The target is macrophage migration inhibitory factor from lampreys (Petromyzontidae): MPTFVIHTNVSADRVSASVHDEVTALVAKALGKPVQYVAVHVVPGQLMSFGGTKEPCALAHLSSIGKISPAENKKYSALLSEAMNTHLGIPKDRMYIAFHNQDPANVGWNGSTFA

The starting antibody Fv, with each chain numbered sequentially: VH: QVQLQQSGAELMKPGASVKISCKATGYTYTFPANEWVKQRPGHGLEWIGEIWPSVGVTNYNEKFKGKATFTADTSSNTAYMQLSSLTSEDSAVYYCARLYFSAKKSETYWGQGTSVTVSS VL: DIKMTQSPSSMYASLGERVTITCKASQDISFFVSWFQQKPGKSPKTLIYRGNNLYDGVPSRFSGSGSGQDYSLTISSLEYEDMGIYYCLQDIMFRSTFGSGTKLEIK

Structure prediction before any mutation:
Amino acid sequence: MPTFVIHTNVSADRVSASVHDEVTALVAKALGKPVQYVAVHVVPGQLMSFGGTKEPCALAHLSSIGKISPAENKKYSALLSEAMNTHLGIPKDRMYIAFHNQDPANVGWNGSTFA
Amino acid sequence: QVQLQQSGAELMKPGASVKISCKATGYTYTFPANEWVKQRPGHGLEWIGEIWPSVGVTNYNEKFKGKATFTADTSSNTAYMQLSSLTSEDSAVYYCARLYFSAKKSETYWGQGTSVTVSS
Amino acid sequence: DIKMTQSPSSMYASLGERVTITCKASQDISFFVSWFQQKPGKSPKTLIYRGNNLYDGVPSRFSGSGSGQDYSLTISSLEYEDMGIYYCLQDIMFRSTFGSGTKLEIK
């Protein structure tokens, strides 16, 4: 069920063609989850600011059933912020990533939950 | 066109330290980890650990914590592994590799190997 | 760390024979397995990634299969050039483990 969602003011034509594939692989490997359950959503061209300015920036969320902890999140932050800098050109200090540990009962898929 | 070039063979004494380099040339992704692999004569491949050069994240096989230390110089696109307190059990060929496995494709590159021989 | 139990450790097979090598992980590794071939004195060569994806330039007689903890590499019709040592590798959660290797020799 891992999901990664990123909203950015970077325009769609500047988004790397490989970003979804590479972020999917990174998230799946890092969390030890099947690639077929990973969802990646890049939302470009948004009206956004960071620190009161409109230079390239982003707001992101990584959600998972388990594998979310303080020590692991530090590694995810490093790797995901580098990937976003590489693929979207977003400075690492102009983005936030929120990490969400989900209860299996609170995630629906295929007409049921993961409980 | 992508190549991983490792430093040359090393003949070392017990208790010494050695530093092996792995330079990437040609087009490379800065994102993939640089992997380090040990192979003793007549033995299989053993994962030592990895470094993600652009962010400095390191991950070690527990067996090699305290033995191996990884660094990288992104300006020269070179990764390093230092082996400390060498013993005869450290005599092996050491490979570096960049192994990128995405959901739909992969790109893999291996260095030529660096022979380390520890003798008195 | 995740243990990878690879079997057999060695085998002899005839040209044209179907060959299967297996790896069992100590936990679910969700298709994060790759397969490598190593020739004497050479660096390993990638055959299969993500459990069942054929690496570019690898002959179609090679295939990967499996799920969960159990994975296999199959050579549908053995050729002389397939002699060597085969390794599986799991690479989840920033920790990688090779199988112990399978030496494949042709009669």
């Amino acid at each position: 069920m891992p999901t990664f969602v990123i909203h950015t003011n970077v325009s769609a034509d500047r988004v790397s063609a490989s970003v979804h594939d590479e972020v999917t692989a990174l998230v799946a490997k890092a969390l030890g989850k099947p690639v077929q359950y990973v969802a990646v959503h890049v939302v470009p061209g948004q009206l956004m600011s960071f620190g009161g300015t409109k230079e390239p920036c982003a707001l992101a969320h990584l959600s998972s059933i388990g594998k979310i902890s303080p020590a692991e999140n530090k590694k995810y932050s490093a790797l995901l912020s580098e990937a976003m800098n590489t693929h979207l050109g977003i400075p690492k200090d102009r983005m936030y990533i929120a990490f969400h540990n989900q209860d299996p009962a609170n995630v629906g898929w295929n007409g049921s939950t993961f409980a | 066109q992508v190549q991983l070039q490792q430093s040359g063979a090393e003949l070392m004494k017990p208790g010494a330290s050695v530093k092996i380099s792995c330079k990437a040339t040609g087009y490379t992704y800065t994102f993939p980890a640089n992997e380090w692999v040990k192979q003793r004569p007549g033995h299989g491949l053993e994962w030592i650990g990895e470094i993600w050069p652009s962010v400095g994240v390191t991950n070690y096989n527990e067996k090699f914590k305290g033995k191996a230390t990884f660094t990288a110089d992104t300006s020269s696109n070179t990764a390093y592994m230092q082996l400390s307190s060498l013993t005869s059990e450290d005599s092996a060929v050491y490979y570096c590799a960049r192994l990128y496995f995405s959901a739909k494709k992969s790109e893999t590159y291996w260095g030529q190997g660096t022979s380390v021989t520890v003798s008195s | 760390d995740i243990k990878m139990t690879q079997s057999p450790s060695s085998m002899y097979a005839s040209l044209g024979e179907r060959v299967t090598i297996t790896c069992k992980a100590s936990q679910d590794i969700s298709f994060f397995v790759s397969w490598f071939q190593q020739k004497p004195g050479k660096s390993p060569k990638t055959l299969i990634y993500r459990g069942n994806n054929l690496y570019d330039g690898v002959p179609s007689r090679f295939s990967g299969s499996g799920s969960g903890q159990d994975y296999s590499l199959t050579i549908s019709s053995l050729e002389y050039e397939d002699m060597g040592i085969y390794y599986c590798l799991q690479d989840i959660m920033f920790r990688s483990t090779f199988g112990s290797g399978t030496k494949l020799e042709i009669k």

All structures and outcomes described here are a model's predictions, and none has been measured.

## Heavy Phe101→Tyr

Heavy Phe101→Tyr is predicted to be damaging. This CDR-H3 phenylalanine only grazes target Ala25, and the mutant has no reliable modelled pose. The added hydroxyl may be unwelcome, but so faint a contact does not explain the result.

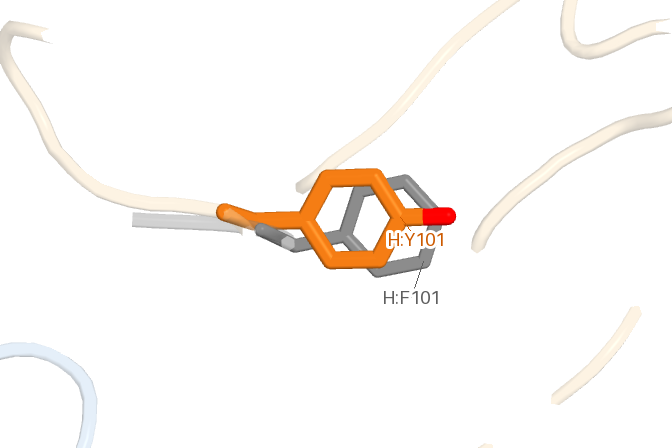
Heavy Phe101→Tyr overlaid on the earlier pose, old side chain gray and new orange, with no target residue (otherwise blue) near enough to draw. Dashes in these pictures mark polar contacts in a single prediction; only those that persist from model to model count as bonds in the text.

## Heavy Val55→Leu

Heavy Val55→Leu makes a much poorer predicted binder. The CDR-H2 valine rests against target Ala78 and Glu82, one helical turn apart, and the model cannot confidently place the mutant. Leucine is also hydrophobic but reaches farther, which suggests that space against this helix is limited.

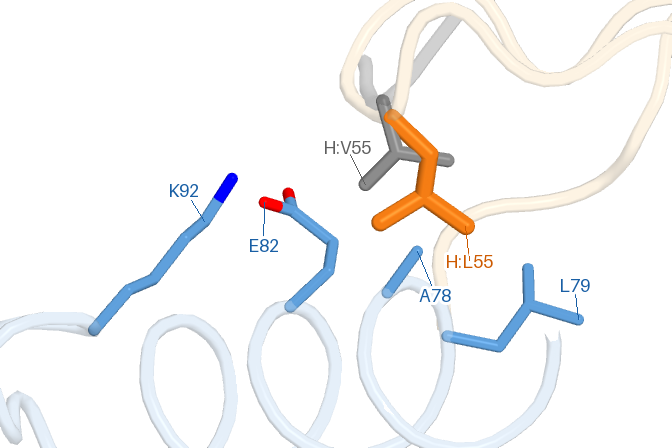
Heavy Val55→Leu overlaid on the earlier pose, beside target Ala78, Leu79, Glu82 and Lys92.

## Light Phe31→Leu and Asp91→Ser

With light Phe31→Leu and Asp91→Ser, the antibody is less likely to bind, by the model. Light Phe31 in CDR-L1 merely brushes target Gln36, while light Asp91 in CDR-L3 lies against target Lys29. Both replacements shrink the side chain and might loosen the fit, but the pose is uncertain and their effects cannot be separated.

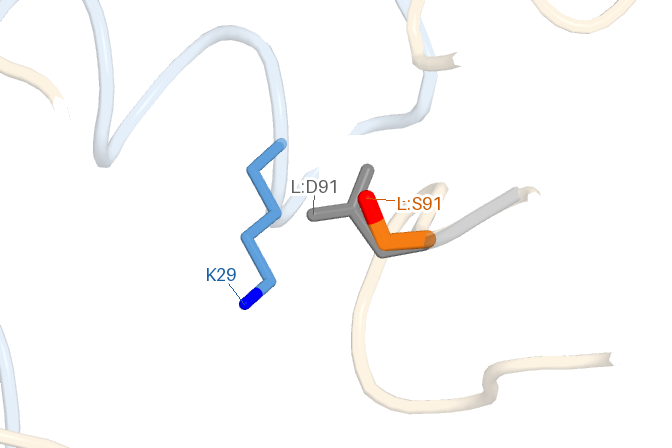
Light Asp91→Ser overlaid on the earlier pose, beside target Lys29.

## Heavy Ser54→Glu and light Asp91→Lys

Pairing heavy Ser54→Glu with light Asp91→Lys is predicted to be severely damaging. The CDR-H2 serine hydrogen-bonds to target Glu82, so glutamate brings one acid near another, while the new lysine sits by target Lys29. Repulsion at either site is plausible, though no dependable pose emerges to confirm it.

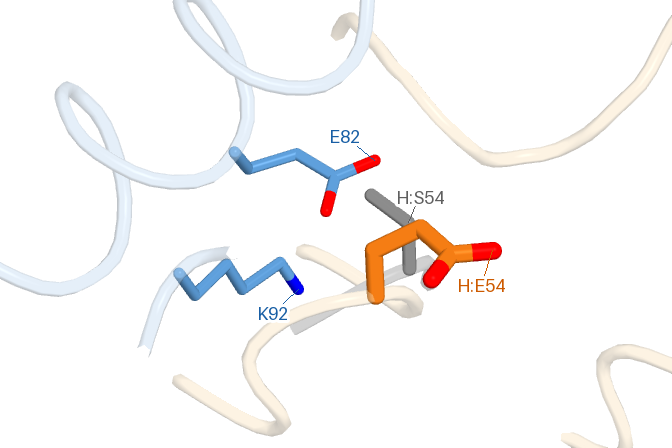
Heavy Ser54→Glu overlaid on the earlier pose, beside target Glu82 and Lys92.

## Heavy Tyr100→Gln

The heavy Tyr100→Gln mutant is a poorer predicted binder, so the starting sequence remains the working design. The CDR-H3 tyrosine leans on target Glu22. Glutamine can still form hydrogen bonds but lacks the broad ring, which may be why the mutant finds no settled pose.

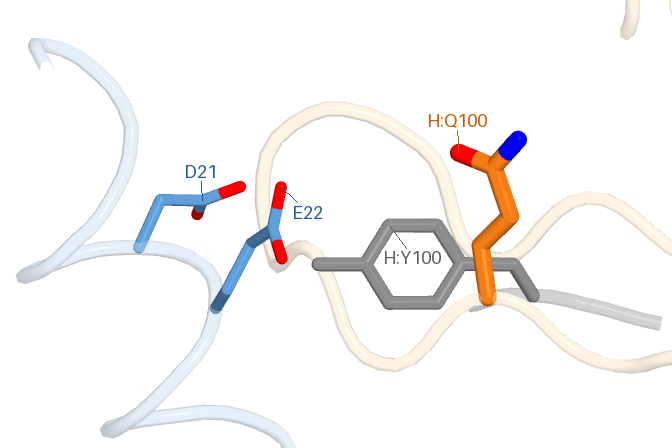
Heavy Tyr100→Gln overlaid on the earlier pose, beside target Asp21 and Glu22.

## Heavy Thr30→Leu and light Phe32→Trp

Together, heavy Thr30→Leu and light Phe32→Trp are predicted to be advantageous, and both enter the working design. In CDR-H1, threonine scarcely reaches target Glu82, whereas leucine settles against target Thr86. In CDR-L1, tryptophan keeps the contacts with target Ala28 and Lys29, is no longer seen against Val35, and adds a hydrogen bond to the backbone of target Lys33. Its indole NH offers a donor that phenylalanine lacks.

Elsewhere, heavy Phe101 now meets target Ala25 and Lys29, heavy Ser102 packs against target Asp21, and heavy Val55 leaves target Ala78. This mutant alone cannot divide the credit between the replacements.

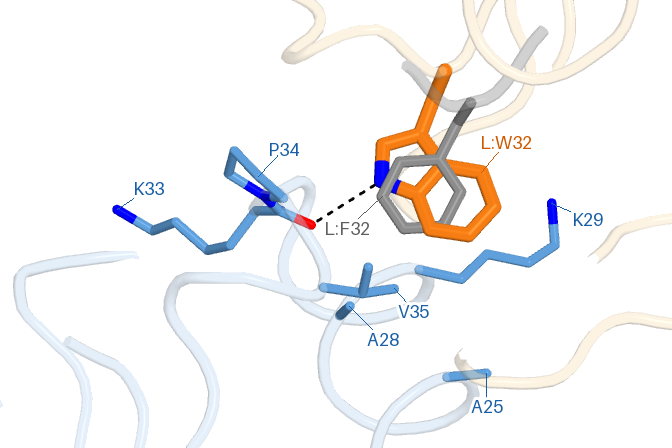
Light Phe32→Trp among target Ala25, Ala28, Lys29, Lys33, Pro34 and Val35.

## Heavy Ser54→His and Leu99→Tyr

Heavy Ser54→His with Leu99→Tyr is predicted to be tolerated, but brings no clear gain and is not kept. Histidine rests on target Glu82, as serine now does. The CDR-H3 tyrosine hydrogen-bonds to target Lys29, where leucine has no lasting contact. An extra hydrogen bond need not help, perhaps because both partners must give up water to form it.

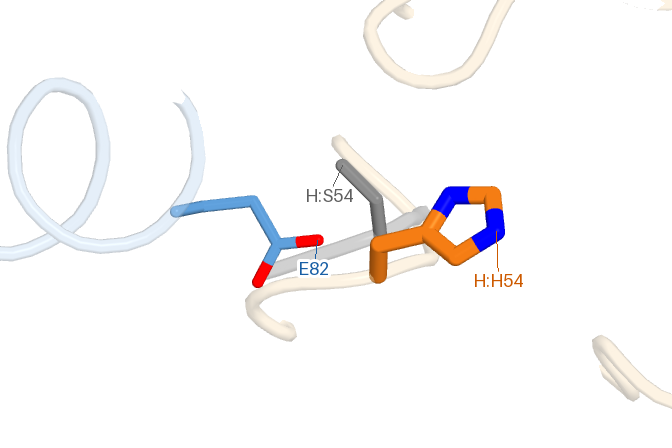
Heavy Ser54→His beside target Glu82.

## Heavy Tyr100→Phe and light Met93→Ile

By the model, heavy Tyr100→Phe plus light Met93→Ile makes binding far less likely. The tyrosine now only skims target Glu22, while the CDR-L3 methionine reaches target Lys67 and shares a main-chain hydrogen bond with target Lys29. Isoleucine branches close to the backbone and could disturb that bond. Without a trustworthy pose, however, the lost tyrosine hydroxyl remains a suspect too.

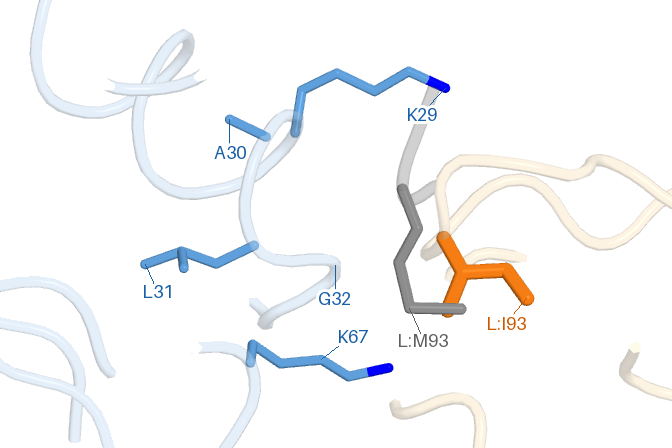
Light Met93→Ile near target Lys29, Ala30, Leu31, Gly32 and Lys67.

## Heavy Val55→Phe and Ala103→Ile

Combining heavy Val55→Phe and Ala103→Ile gives a much poorer predicted binder. The valine sits against target Glu82, and the CDR-H3 alanine nestles by target Asp21 and Thr24, bonding backbone to backbone with Asp21. The mutant cannot be placed reliably. Crowding would agree with the earlier leucine at heavy 55, although either enlargement could be responsible.

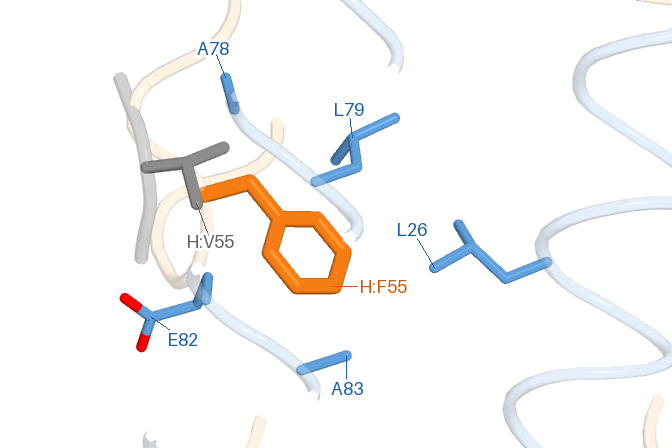
Heavy Val55→Phe overlaid on the earlier pose, near target Leu26, Ala78, Leu79, Glu82 and Ala83.

## Light Arg50→Asp and Phe94→Leu

Light Arg50→Asp with Phe94→Leu is predicted to be strongly damaging. The CDR-L2 arginine has only a marginal contact with target Val35, but the CDR-L3 phenylalanine lies among target Ala30, Lys75, Tyr76 and Leu79, bridging two helices. Leucine may fill that space poorly. The mutant's pose is unresolved, and the charge reversal could also contribute.

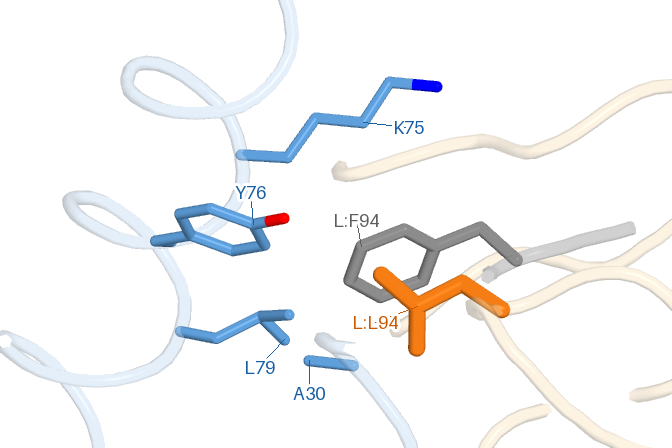
Light Phe94→Leu among target Ala30, Lys75, Tyr76 and Leu79.

## Heavy Val55→Ala

Heavy Val55→Ala yields a better predicted binder and joins the working design. Alanine retains target Glu82 and gains target Leu79, which heavy Val57 now reaches as well. Given how the larger residues fare here, trimming the side chain probably lets CDR-H2 sit closer to the helix.

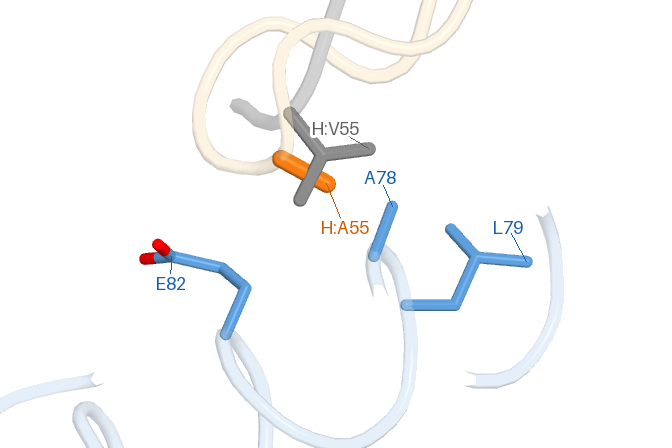
Heavy Val55→Ala beside target Ala78, Leu79 and Glu82.

## Light Trp32→Glu

Light Trp32→Glu is predicted to be damaging. In the working design, tryptophan covers target Ala28, Lys29 and Val35 and hydrogen-bonds to the Lys33 backbone. Glutamate holds no stable contact despite the nearby lysines. Light Asp91 also loses its backbone hydrogen bond to target Lys29, and light Phe94 leaves target Tyr76. This patch seems to favor a broad ring over a complementary charge.

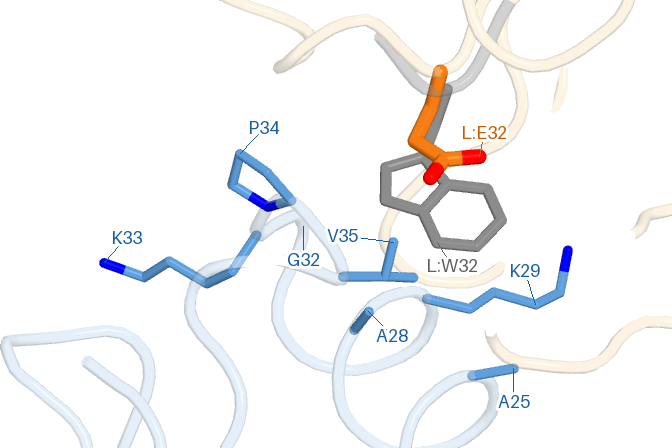
Light Trp32→Glu near target Ala25, Ala28, Lys29 and Gly32 through Val35.

## Light Trp32→Phe

The reversion light Trp32→Phe is a poorer predicted binder, so tryptophan stays. Phenylalanine keeps target Ala28 and Lys29 but loses Val35 and the Lys33 hydrogen bond, and the backbone bond from light Asp91 to target Lys29 disappears again. This isolates a benefit of tryptophan, probably from its larger surface and its NH.

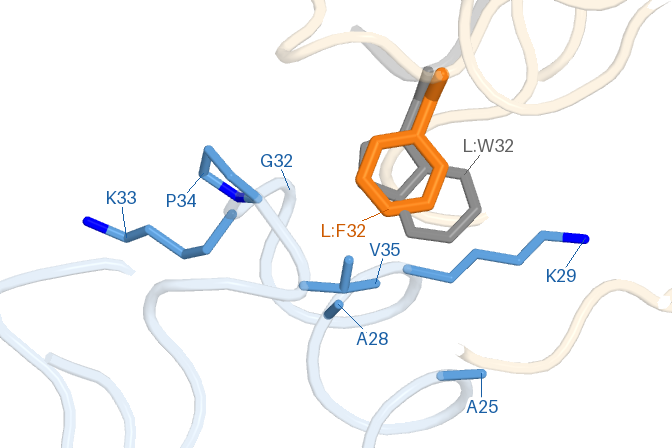
Light Trp32→Phe near target Ala25, Ala28, Lys29 and Gly32 through Val35.

## Light Asp91→Tyr

The light Asp91→Tyr mutant is more likely to bind, by the model, and becomes the working design. It gives up a salt bridge with target Lys29 but keeps the backbone hydrogen bond to that residue. Light Met93 gains a further backbone hydrogen bond to target Lys29 and contact with target Gly32, and light Arg50 settles on target Val35. Light Ser30 loses its bond to the target Gly32 backbone. A better fit of the surrounding loops appears to outweigh the lost charge pair.

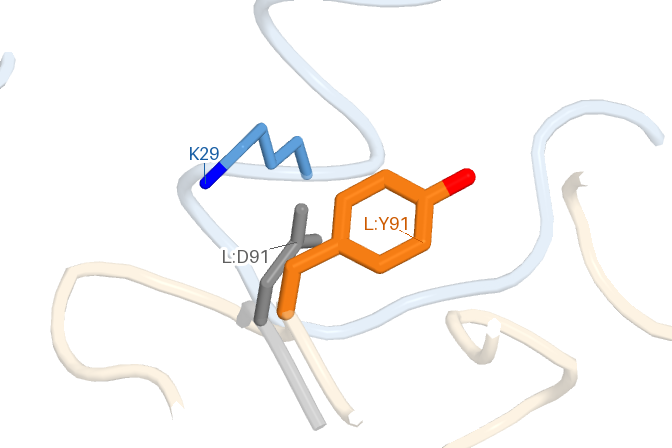
Light Asp91→Tyr beside target Lys29.

## Heavy Phe101→Leu and light Ser30→Ala

Heavy Phe101→Leu with light Ser30→Ala is predicted to be advantageous, and both are carried forward. Leucine retains target Lys29 but releases Ala25, while the CDR-L1 alanine lies against target Lys33 and Pro34 just as serine does. Heavy Ser102 stops packing against target Asp21 and Glu22. These contacts do not explain the gain, and neither replacement can be credited alone.

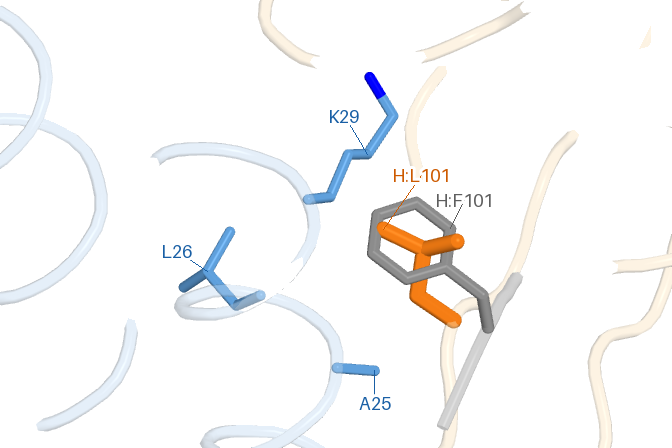
Heavy Phe101→Leu beside target Ala25, Leu26 and Lys29.

## Heavy Phe31→Ile

Heavy Phe31→Ile makes a comparable predicted binder and is not adopted. The CDR-H1 phenylalanine touches target Leu26, Leu79, Glu82 and Ala83. Isoleucine keeps Leu26 and Glu82, adding target Thr86 and a backbone hydrogen bond to target Glu22.

Around it, heavy Leu30 shifts from target Thr86 to Glu22, which heavy Tyr100 releases. Heavy Ser54 gains a backbone hydrogen bond to target Lys92, and heavy Ala55 reaches target Ala78. The gains and losses seem to cancel.

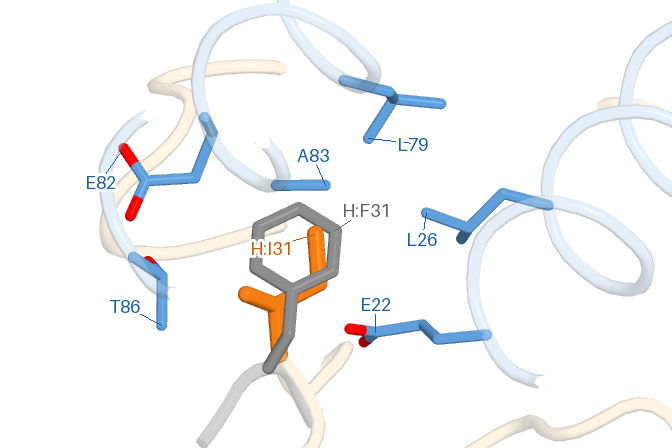
Heavy Phe31→Ile among target Glu22, Leu26, Leu79, Glu82, Ala83 and Thr86.

## Heavy Tyr29→Lys

Heavy Tyr29→Lys is predicted to be neutral, leaving the working design unchanged. Neither side chain at this CDR-H1 position steadily engages the target, which probably explains why such different chemistry matters so little.

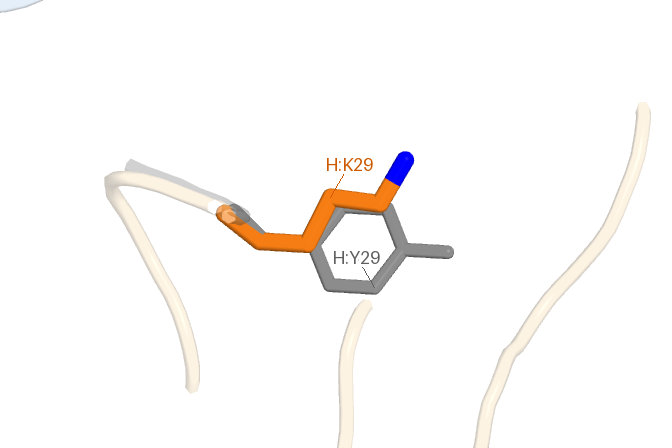
Heavy Tyr29→Lys, with no target residue near enough to draw.

## What this target wants

The best design carries heavy Leu30, Ala55 and Leu101 with light Ala30, Trp32 and Tyr91. It is a far better predicted binder than the start, and its interface is modelled with confidence.

Its sequence is: VH: QVQLQQSGAELMKPGASVKISCKATGYTYLFPANEWVKQRPGHGLEWIGEIWPSAGVTNYNEKFKGKATFTADTSSNTAYMQLSSLTSEDSAVYYCARLYLSAKKSETYWGQGTSVTVSS VL: DIKMTQSPSSMYASLGERVTITCKASQDIAFWVSWFQQKPGKSPKTLIYRGNNLYDGVPSRFSGSGSGQDYSLTISSLEYEDMGIYYCLQYIMFRSTFGSGTKLEIK

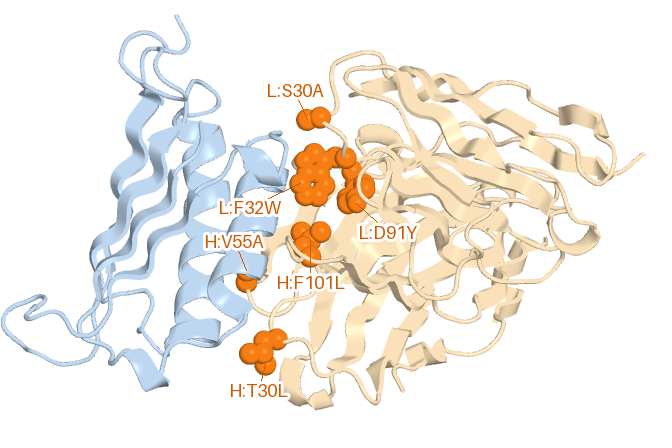
The final complex, with the target pale blue, the binder pale orange and side chains that differ from the start as orange spheres.

On the light chain, the predictions favor aromatic residues around target Lys29 and the adjoining loop. Light 32 does best as tryptophan, which combines a broad face with a hydrogen-bond donor, and light 91 does better as tyrosine than as aspartate. Light Met93 supplies backbone hydrogen bonds and light Phe94 spans two helices. Both look worth preserving, although each is replaced only within a pair.

On the heavy chain, they favor a small residue at 55 against target Leu79 and Glu82, a hydrophobic one at 31 over target Leu26, and tyrosine at 100 beside target Glu22. Heavy 101 appears to suit a nonpolar side chain. Heavy Trp52 covers target Leu26 and Leu79, heavy Asn59 bonds to target Lys75, and heavy Ala103 and Lys104 hold target Asp21, though none of these is tested alone.

The model disfavors added bulk at heavy 55, glutamine at heavy 100, tyrosine at heavy 101 and loss of the indole at light 32. Less certainly, it argues against placing like charges beside target Glu82 or Lys29.